An arginine on a largely hydrophobic stretch of helix marks the binding site on our target, a conserved domain protein from Acaryochloris. The binder is a nanobody, numbered sequentially along its chain rather than by an antibody scheme. All structures and effects on binding here come from prediction, not laboratory measurement.

Target sequence: MAENGVQDRVKLVFSDILDIDLQTISDDLGPDNCDSWDSMNNLRLITALEEEFSISFSMEEISSMVDISRVFELIESKS

Starting nanobody: EVQLVESGGGLVRAGGSLRLSCAASLRTFSFSTAIMGWFRQDPGKEREFVAAIIVKLGLTSYPDSVKGRFTISKDNARNAVYLQMNNLKPEDTAVYYCAVDLRSSSSRRLKEYWGQGTQVTVSS

This is the structural model for those sequences.
Amino acid sequence: MAENGVQDRVKLVFSDILDIDLQTISDDLGPDNCDSWDSMNNLRLITALEEEFSISFSMEEISSMVDISRVFELIESKS
Amino acid sequence: EVQLVESGGGLVRAGGSLRLSCAASLRTFSFSTAIMGWFRQDPGKEREFVAAIIVKLGLTSYPDSVKGRFTISKDNARNAVYLQMNNLKPEDTAVYYCAVDLRSSSSRRLKEYWGQGTQVTVSS
């Protein structure tokens, strides 16, 4: 149940923070292919994800967030 | 409902240092989830990101152009952030703006606030 919804919830956070259409979010979304995923919005994503899932990221985990699929993996491992 | 007051700008010789301050007048208790940051702008150009901090975590971010020279820090007691700028270069001359984003998981409360800016001039 939570696993089925994790990716959808992550995509909603990304859509809101990056101001992009939910339907356009692919599993390879990353800073290299998304102009709105800049340094400032990266911090906004981190804060929003911690709030959404009631988790804390380490600095190492944050540095590893090179695309949305890595974010899925991190959150699933911490839930 | 958030006011930002920048200070500490001025004229300094290349190689010198300045410390900018930004005090936030907050009426909410969500400061701990805030992201605060510094941006700079030359006339006729877009604002450039300089530094940011997630207040709760102390997590900072910098572009390569200032990494190792600039440090953002916070003072929770004063609801303030600081930008320590070392080894200043003429290219760092700009108006520096403080910004705060009052982050919450609720989209209804996401608001970005900007200060009036403080001039930093680095002479050669």
């Amino acid at each position: 149940m939570a696993e089925n919804g994790v990716q959808d919830r992550v995509k909603l956070v990304f859509s809101d923070i990056l101001d992009i259409d939910l339907q356009t979010i692919s599993d390879d979304l990353g800073p290299d292919n998304c102009d709105s995923w800049d340094s400032m919005n990266n911090l906004r994503l981190i804060t929003a994800l911690e709030e959404e899932f009631s988790i804390s990221f380490s600095m190492e985990e944050i540095s590893s967030m090179v695309d949305i699929s890595r974010v899925f993996e991190l959150i699933e491992s911490k839930s | 409902e958030v006011q930002l007051v920048e200070s500490g700008g001025g004229l300094v010789r290349a190689g010198g240092s300045l410390r900018l301050s930004c005090a936030a007048s907050l009426r909410t208790f969500s400061f701990s989830t805030a992201i605060m940051g510094w941006f700079r702008q030359d006339p006729g150009k877009e604002r450039e990101f300089v530094a940011a901090i997630i207040v709760k975590l102390g997590l900072t971010s910098y572009p390569d152009s200032v990494k190792g020279r600039f440090t953002i820090s916070k003072d929770n007691a004063r609801n303030a952030v600081y930008l320590q700028m070392n080894n200043l270069k003429p290219e760092d001359t700009a108006v520096y703006y403080c910004a705060v984003d009052l982050r919450s998981s609720s989209s209804r409360r996401l608001k970005e606030y900007w200060g009036q800016g403080t001039q930093v001039t680095v002479s050669s």

At the start, binder Ile35, Ile54, Leu59 and Ser61 gather around target Leu43, while binder Asp101 and Glu112 form salt bridges with target Arg44. Each trial mutates the best design so far and is compared with it.

## Trial 1

Problem: What does p.Ile53Leu do in CDR2?

Solution: Predicted binding is essentially unchanged, and Ile53 stays. Either isomer only grazes target Leu43, so moving the branch point probably matters little.

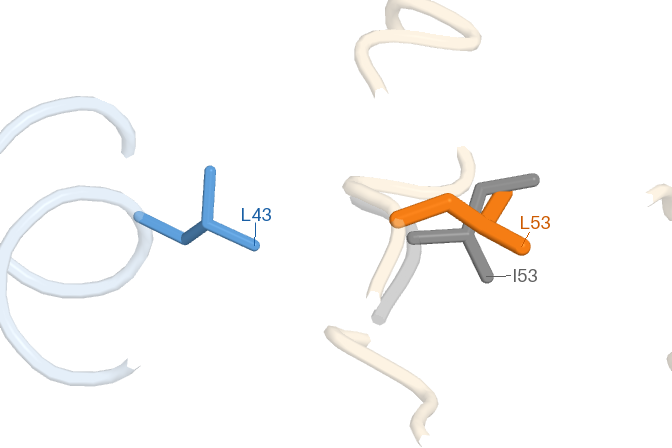
p.Ile53Leu beside target Leu43, with the old side chain gray, the new one orange and target residues blue. Only one of the repeated predictions is pictured each time, with dashes for its possible hydrogen bonds; the discussion ignores those that don't recur across predictions.

## Trial 2

Problem: How does a charge in CDR2, p.Leu59Lys, fare?

Solution: The calculation has no clear preference, so Leu59 remains. Leucine rests on target Leu43, Met59 and Ile62; lysine loses Ile62 but keeps the others, plausibly through its hydrocarbon stem. Meanwhile, target Met40 trades binder Ile35 for Phe49 and Ala52.

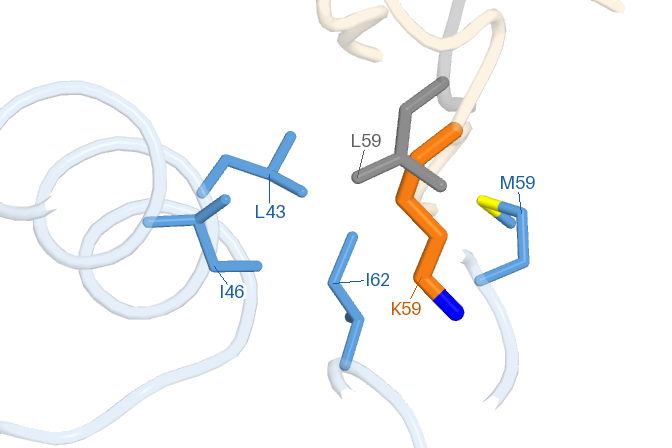
p.Leu59Lys with target Leu43, Ile46, Met59 and Ile62.

## Trial 3

Problem: What follows from p.Asp101Val in CDR3?

Solution: The modelled interface deteriorates, and the mutation is dropped. Valine cannot make aspartate's salt bridge to target Arg44, but the variant has no reliable pose, so we cannot tell whether that is the cause.

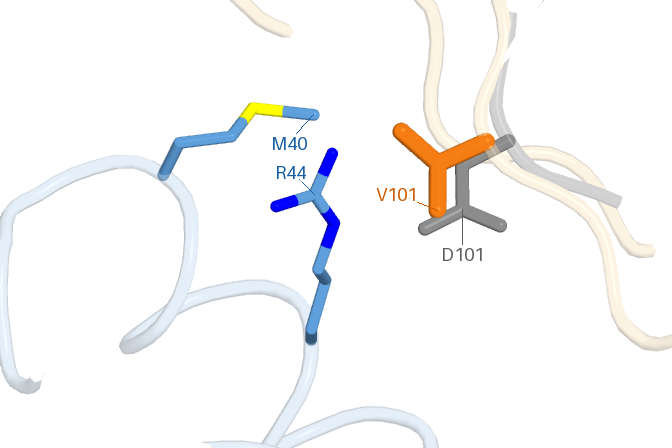
p.Asp101Val laid onto the earlier pose, with target Met40 and Arg44.

## Trial 4

Problem: Does p.Ser105Asn in CDR3 make a difference?

Solution: Predicted binding holds level, and Ser105 stays. Neither polar side chain touches the target consistently, which likely explains the indifference.

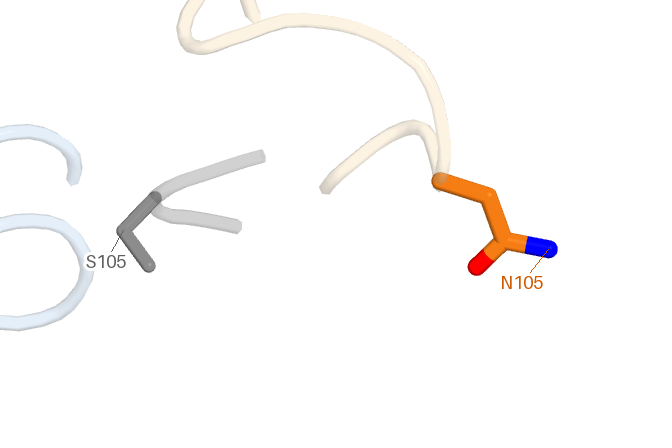
p.Ser105Asn, with the old binder laid onto the new pose and no target residue near enough to draw.

## Trial 5

Problem: What happens when p.Ile35Ser shortens a CDR1 side chain?

Solution: The calculation disfavors it, so Ile35 is kept. Isoleucine lies against target Met40, Leu43, Arg44 and Thr47, whereas the serine variant cannot be placed with confidence. A small hydroxyl side chain probably leaves this central hydrophobic patch poorly covered.

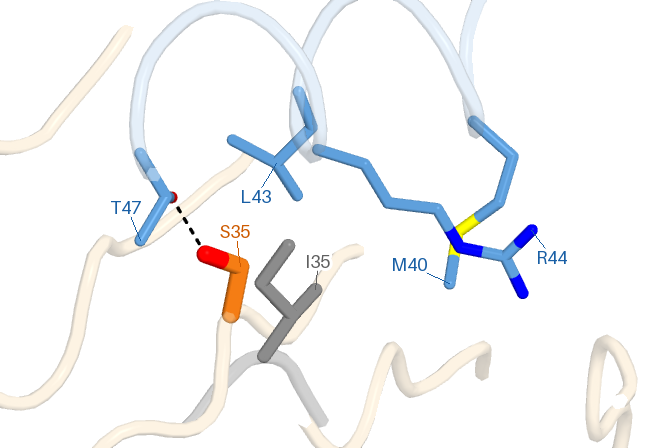
p.Ile35Ser with target Met40, Leu43, Arg44 and Thr47.

## Trial 6

Problem: And a longer, acidic residue there, p.Ile35Glu?

Solution: Predicted binding is reduced, and Ile35 again stays. Glutamate could in principle pair with target Arg44, yet no dependable pose emerges. Both substitutions suggest that the surface around target Leu43 needs a nonpolar partner here.

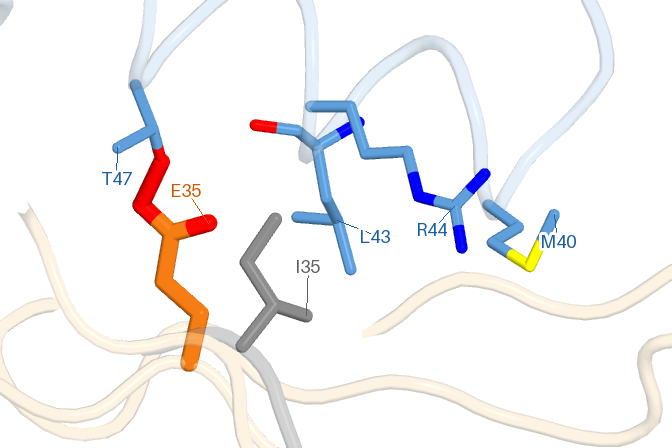
p.Ile35Glu with target Met40, Leu43, Arg44 and Thr47.

## Trial 7

Problem: How does CDR3 respond to p.Asp101Thr?

Solution: The calculation rates it about the same, and Asp101 remains. The salt bridge gives way to glancing contact with target Met40 and Arg44. Elsewhere, binder Phe49 and Ala52 reach target Met40, and binder Lys56 hydrogen-bonds to target Ser56. The bridge thus seems dispensable, and its loss alone cannot explain valine's result.

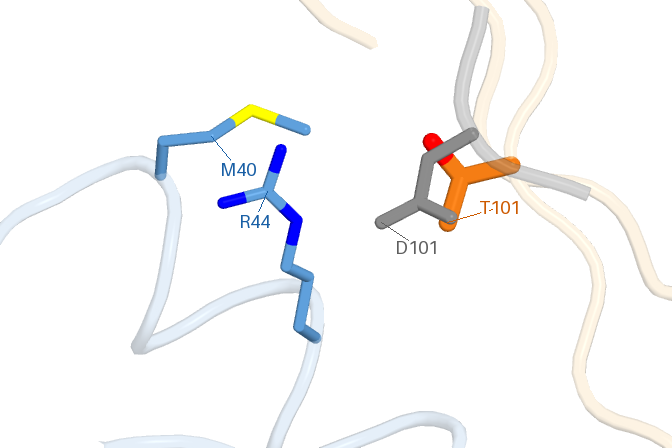
p.Asp101Thr with target Met40 and Arg44.

## Trial 8

Problem: What comes of removing a CDR3 charge with p.Arg103Leu?

Solution: The modelled interface is neither better nor worse, so Arg103 stays. Arginine brushes target Ile17, Thr47 and Ala48; leucine settles on Ala48, and binder Arg108 meets target Asp16. The charge at 103 apparently contributes little.

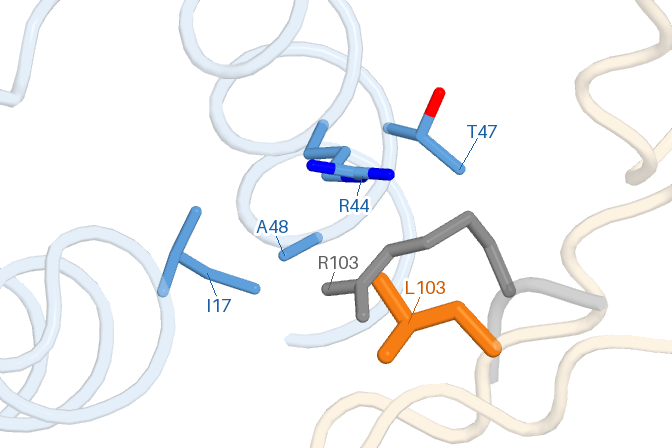
p.Arg103Leu with target Ile17, Arg44, Thr47 and Ala48.

## Trial 9

Problem: What is the effect of p.Ser61Pro in CDR2?

Solution: Predicted binding falls, and Ser61 is retained. Serine sits against target Leu43, while the proline variant finds no trustworthy pose. Proline removes both the hydroxyl and the backbone amide hydrogen, and may distort this closely fitted segment.

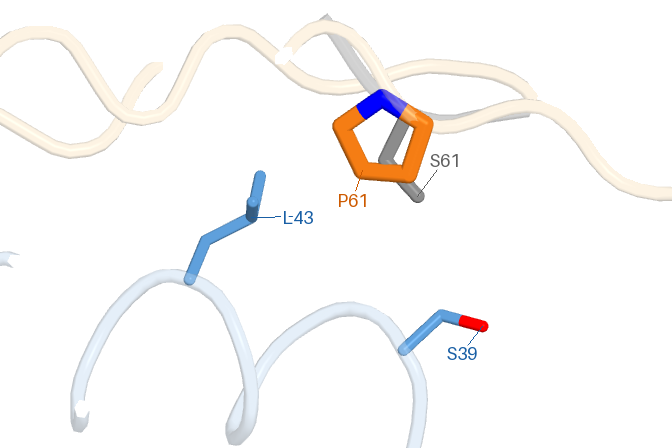
p.Ser61Pro laid onto the earlier pose, with target Ser39 and Leu43.

## Trial 10

Problem: What does p.Ser107Lys bring to CDR3?

Solution: No real change in predicted binding, so Ser107 stays. Serine has no lasting contact, whereas lysine leans on target Asp16 and forms a backbone hydrogen bond with it. Binder Phe49 and Ala52 also gain target Met40, and binder Ser61 hydrogen-bonds to target Ser39. Added contacts need not mean a better design.

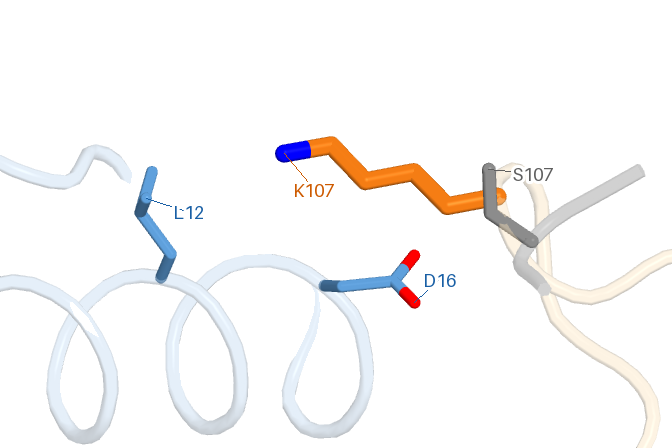
p.Ser107Lys with target Leu12 and Asp16.

## Trial 11

Problem: How does a ring in CDR3, p.Arg103Pro, fare?

Solution: The modelled interface improves, and this becomes the best design so far. Arginine's loose touches give way to proline seated on target Thr47 and Glu51, suggesting that a compact residue fits this helix face better. Target Met40 again swaps binder Ile35 for Phe49 and Ala52, and binder Lys56 hydrogen-bonds to target Ser56, though both shifts also occur in neutral trials.

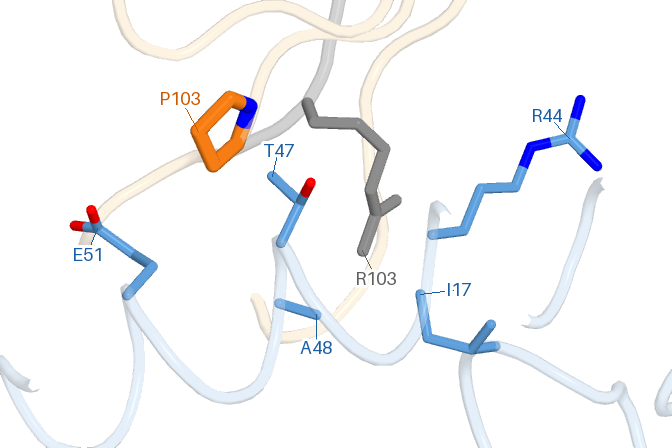
p.Arg103Pro with target Ile17, Arg44, Thr47, Ala48 and Glu51.

## Trial 12

Problem: What if p.Asp101Lys reverses a charge in CDR3?

Solution: The calculation strongly disfavors it, and it is discarded. No credible pose remains. Lysine would put a positive charge where aspartate pairs with target Arg44, so repulsion is a reasonable inference.

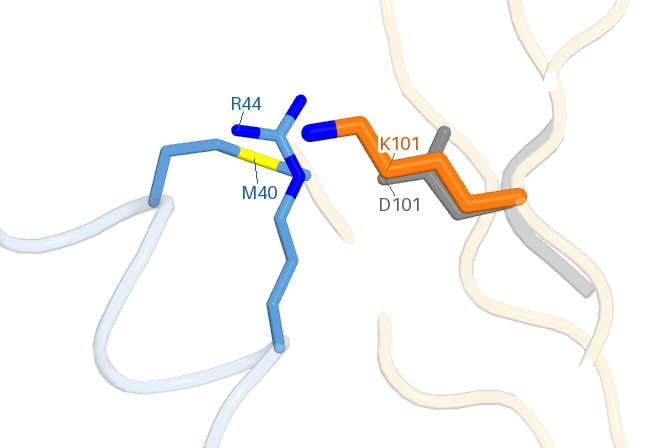
p.Asp101Lys laid onto the earlier pose, with target Met40 and Arg44.

## Trial 13

Problem: Does exchanging bases in CDR2, p.Lys56Arg, matter?

Solution: Predicted binding is improved, and Arg56 is carried forward. Both residues form a salt bridge with target Glu50, but the hydrogen bond moves from target Ser56 to the backbone of target Phe57. The broad guanidinium group may bridge acid and backbone more easily. Binder Leu57, Ser61 and Leu110 also gain packing on target Met59, Ser39 and Ala48, respectively.

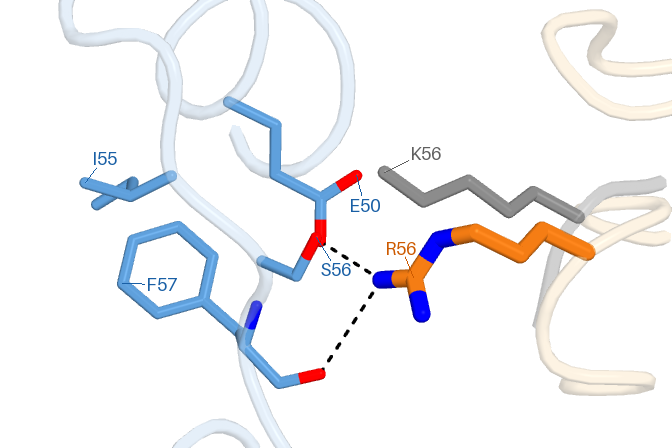
p.Lys56Arg with target Glu50, Ile55, Ser56 and Phe57.

## Trial 14

Problem: What does extra bulk in CDR2, p.Ala52Ile, do?

Solution: The modelled interface deteriorates sharply, so Ala52 stays. Its methyl group nestles against target Met40, and with isoleucine the pose becomes uncertain. The space probably cannot hold a branched side chain, even a hydrophobic one.

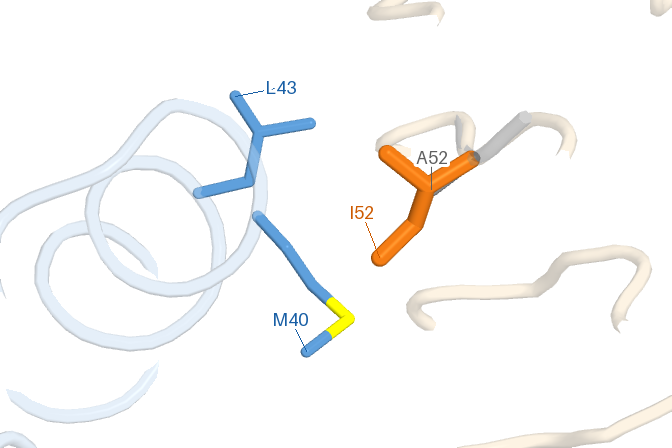
p.Ala52Ile with target Met40 and Leu43.

## Trial 15

Problem: How does p.Arg108Lys play out in CDR3?

Solution: Predicted binding is reduced, and Arg108 is kept. Arginine stretches across target Leu12, Val13 and Asp16 and pairs with target Glu52; lysine merely skims Asp16. Binder Arg109 gains a salt bridge to Asp16 but loses its bonds to that residue's backbone and to target Asp19, while binder Leu110 leaves target Ala48. Arginine's reach and shape seem to matter beyond its charge.

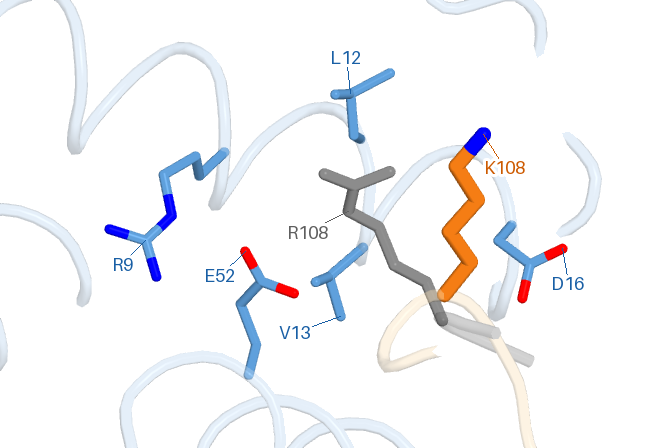
p.Arg108Lys with target Arg9, Leu12, Val13, Asp16 and Glu52.

## Trial 16

Problem: What about p.Asp101Ile in CDR3?

Solution: The calculation favors it, making it the best design so far. Isoleucine gives up the salt bridge and only lightly touches target Met40 and Arg44. Binder Leu110 gains target Ile17, while binder Ser61 loses packing on target Ser39. These contacts do not explain why isoleucine helps when the similar valine hurts, although valine was tried before Pro103 and Arg56 were present.

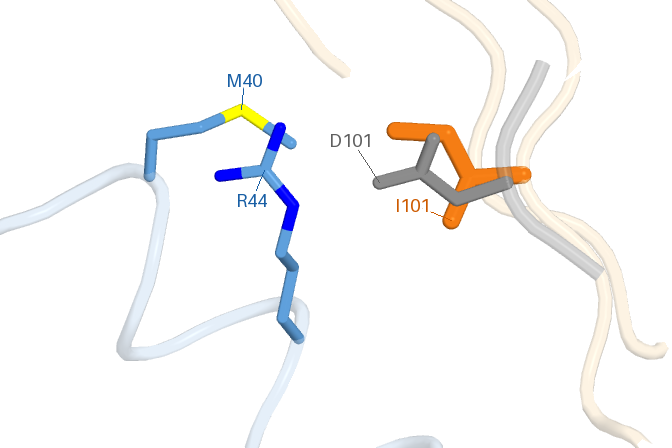
p.Asp101Ile with target Met40 and Arg44.

## Trial 17

Problem: How does an aromatic ring in CDR2, p.Ile54Tyr, compare?

Solution: Predicted binding is about the same, and Ile54 remains. Isoleucine covers target Leu43 and Ile46; tyrosine leaves Leu43, keeps Ile46 and reaches Thr47 and Glu50, hydrogen-bonding to the latter. Binder Pro103 and Leu110 lose target Thr47, while binder Ser61 regains packing on target Ser39. Gains and losses plausibly cancel.

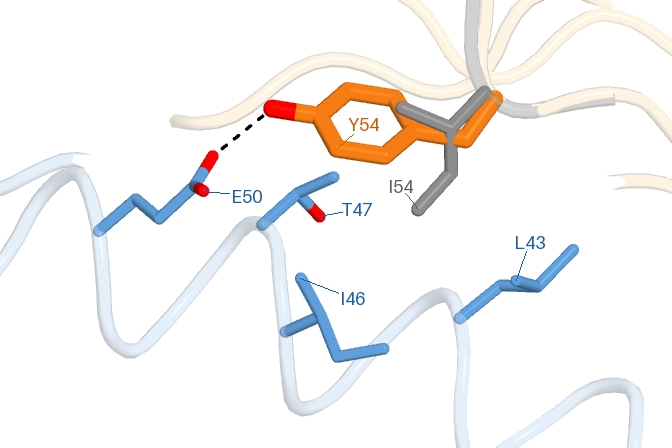
p.Ile54Tyr with target Leu43, Ile46, Thr47 and Glu50.

## Trial 18

Problem: What results from p.Ser61Lys in CDR2?

Solution: Predicted binding drops steeply, so Ser61 stays. Serine hydrogen-bonds to target Ser39 and touches target Leu43, but the lysine variant has no convincing pose. Taken with proline, this suggests a tight spot suited to a small polar residue.

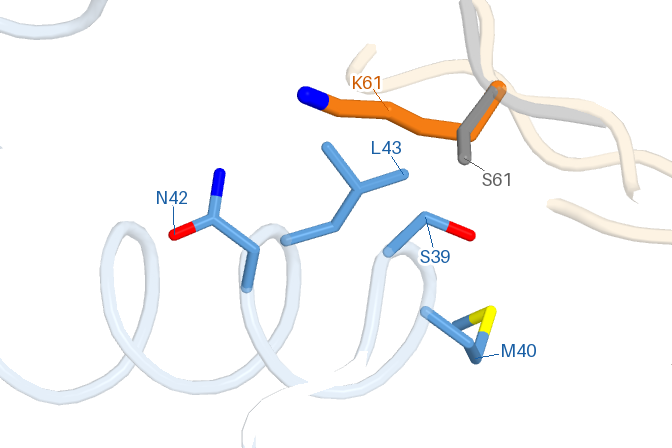
p.Ser61Lys laid onto the earlier pose, with target Ser39, Met40, Asn42 and Leu43.

## Trial 19

Problem: What changes with p.Pro103Ala in CDR3?

Solution: The modelled interface is about as good, and Pro103 is retained. Alanine keeps target Glu51 but loses target Thr47, as does binder Leu110; binder Ser61 adds packing on target Ser39. Small size, more than proline's rigidity, may be what suits this position.

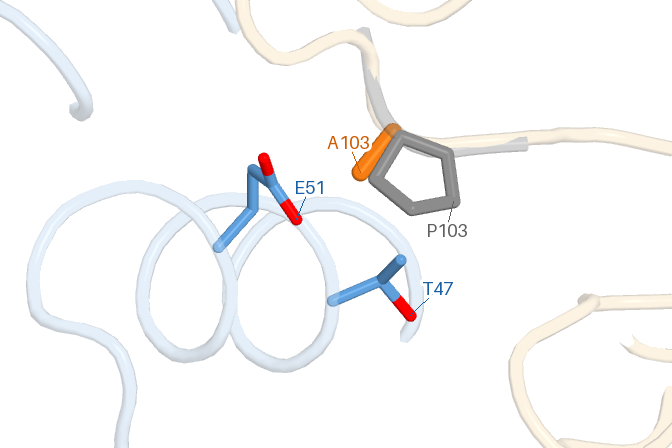
p.Pro103Ala with target Thr47 and Glu51.

## What the target asks of a binder

The best design overall combines p.Arg103Pro, p.Lys56Arg and p.Asp101Ile. It has a confidently modelled interface and far better predicted binding than the start.

Final nanobody: EVQLVESGGGLVRAGGSLRLSCAASLRTFSFSTAIMGWFRQDPGKEREFVAAIIVRLGLTSYPDSVKGRFTISKDNARNAVYLQMNNLKPEDTAVYYCAVILPSSSSRRLKEYWGQGTQVTVSS

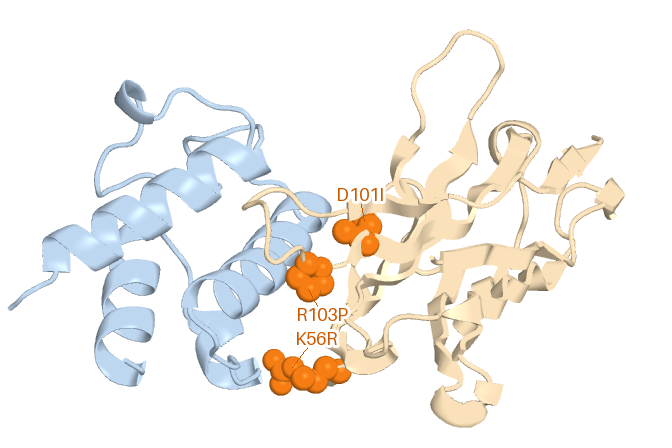
The final complex, with the target pale blue, the binder pale orange and side chains that differ from the start as orange spheres.

The predictions favor a nonpolar center, with binder Ile35, Ile54 and Leu59 around target Leu43, and binder Phe39, Phe49 and Ala52 against target Met40. Position 35 needs a hydrophobic side chain, whereas 54 tolerates tyrosine and 59 lysine. Small residues suit the close fits: alanine at 52, serine at 61, and proline or alanine at 103.

Around this center, the predictions favor arginine over lysine at binder 56 and 108, facing target Glu50 and Glu52. Binder Arg109, Leu110 and Glu112 also hold the modelled interface, though none is tested. Glu112 keeps its salt bridge to target Arg44, and binder 101 can give up its own for isoleucine.

The calculations advise against serine or glutamate at binder 35, bulk at 52, proline or lysine at 61, and lysine at 101, where valine also fares poorly in the starting design.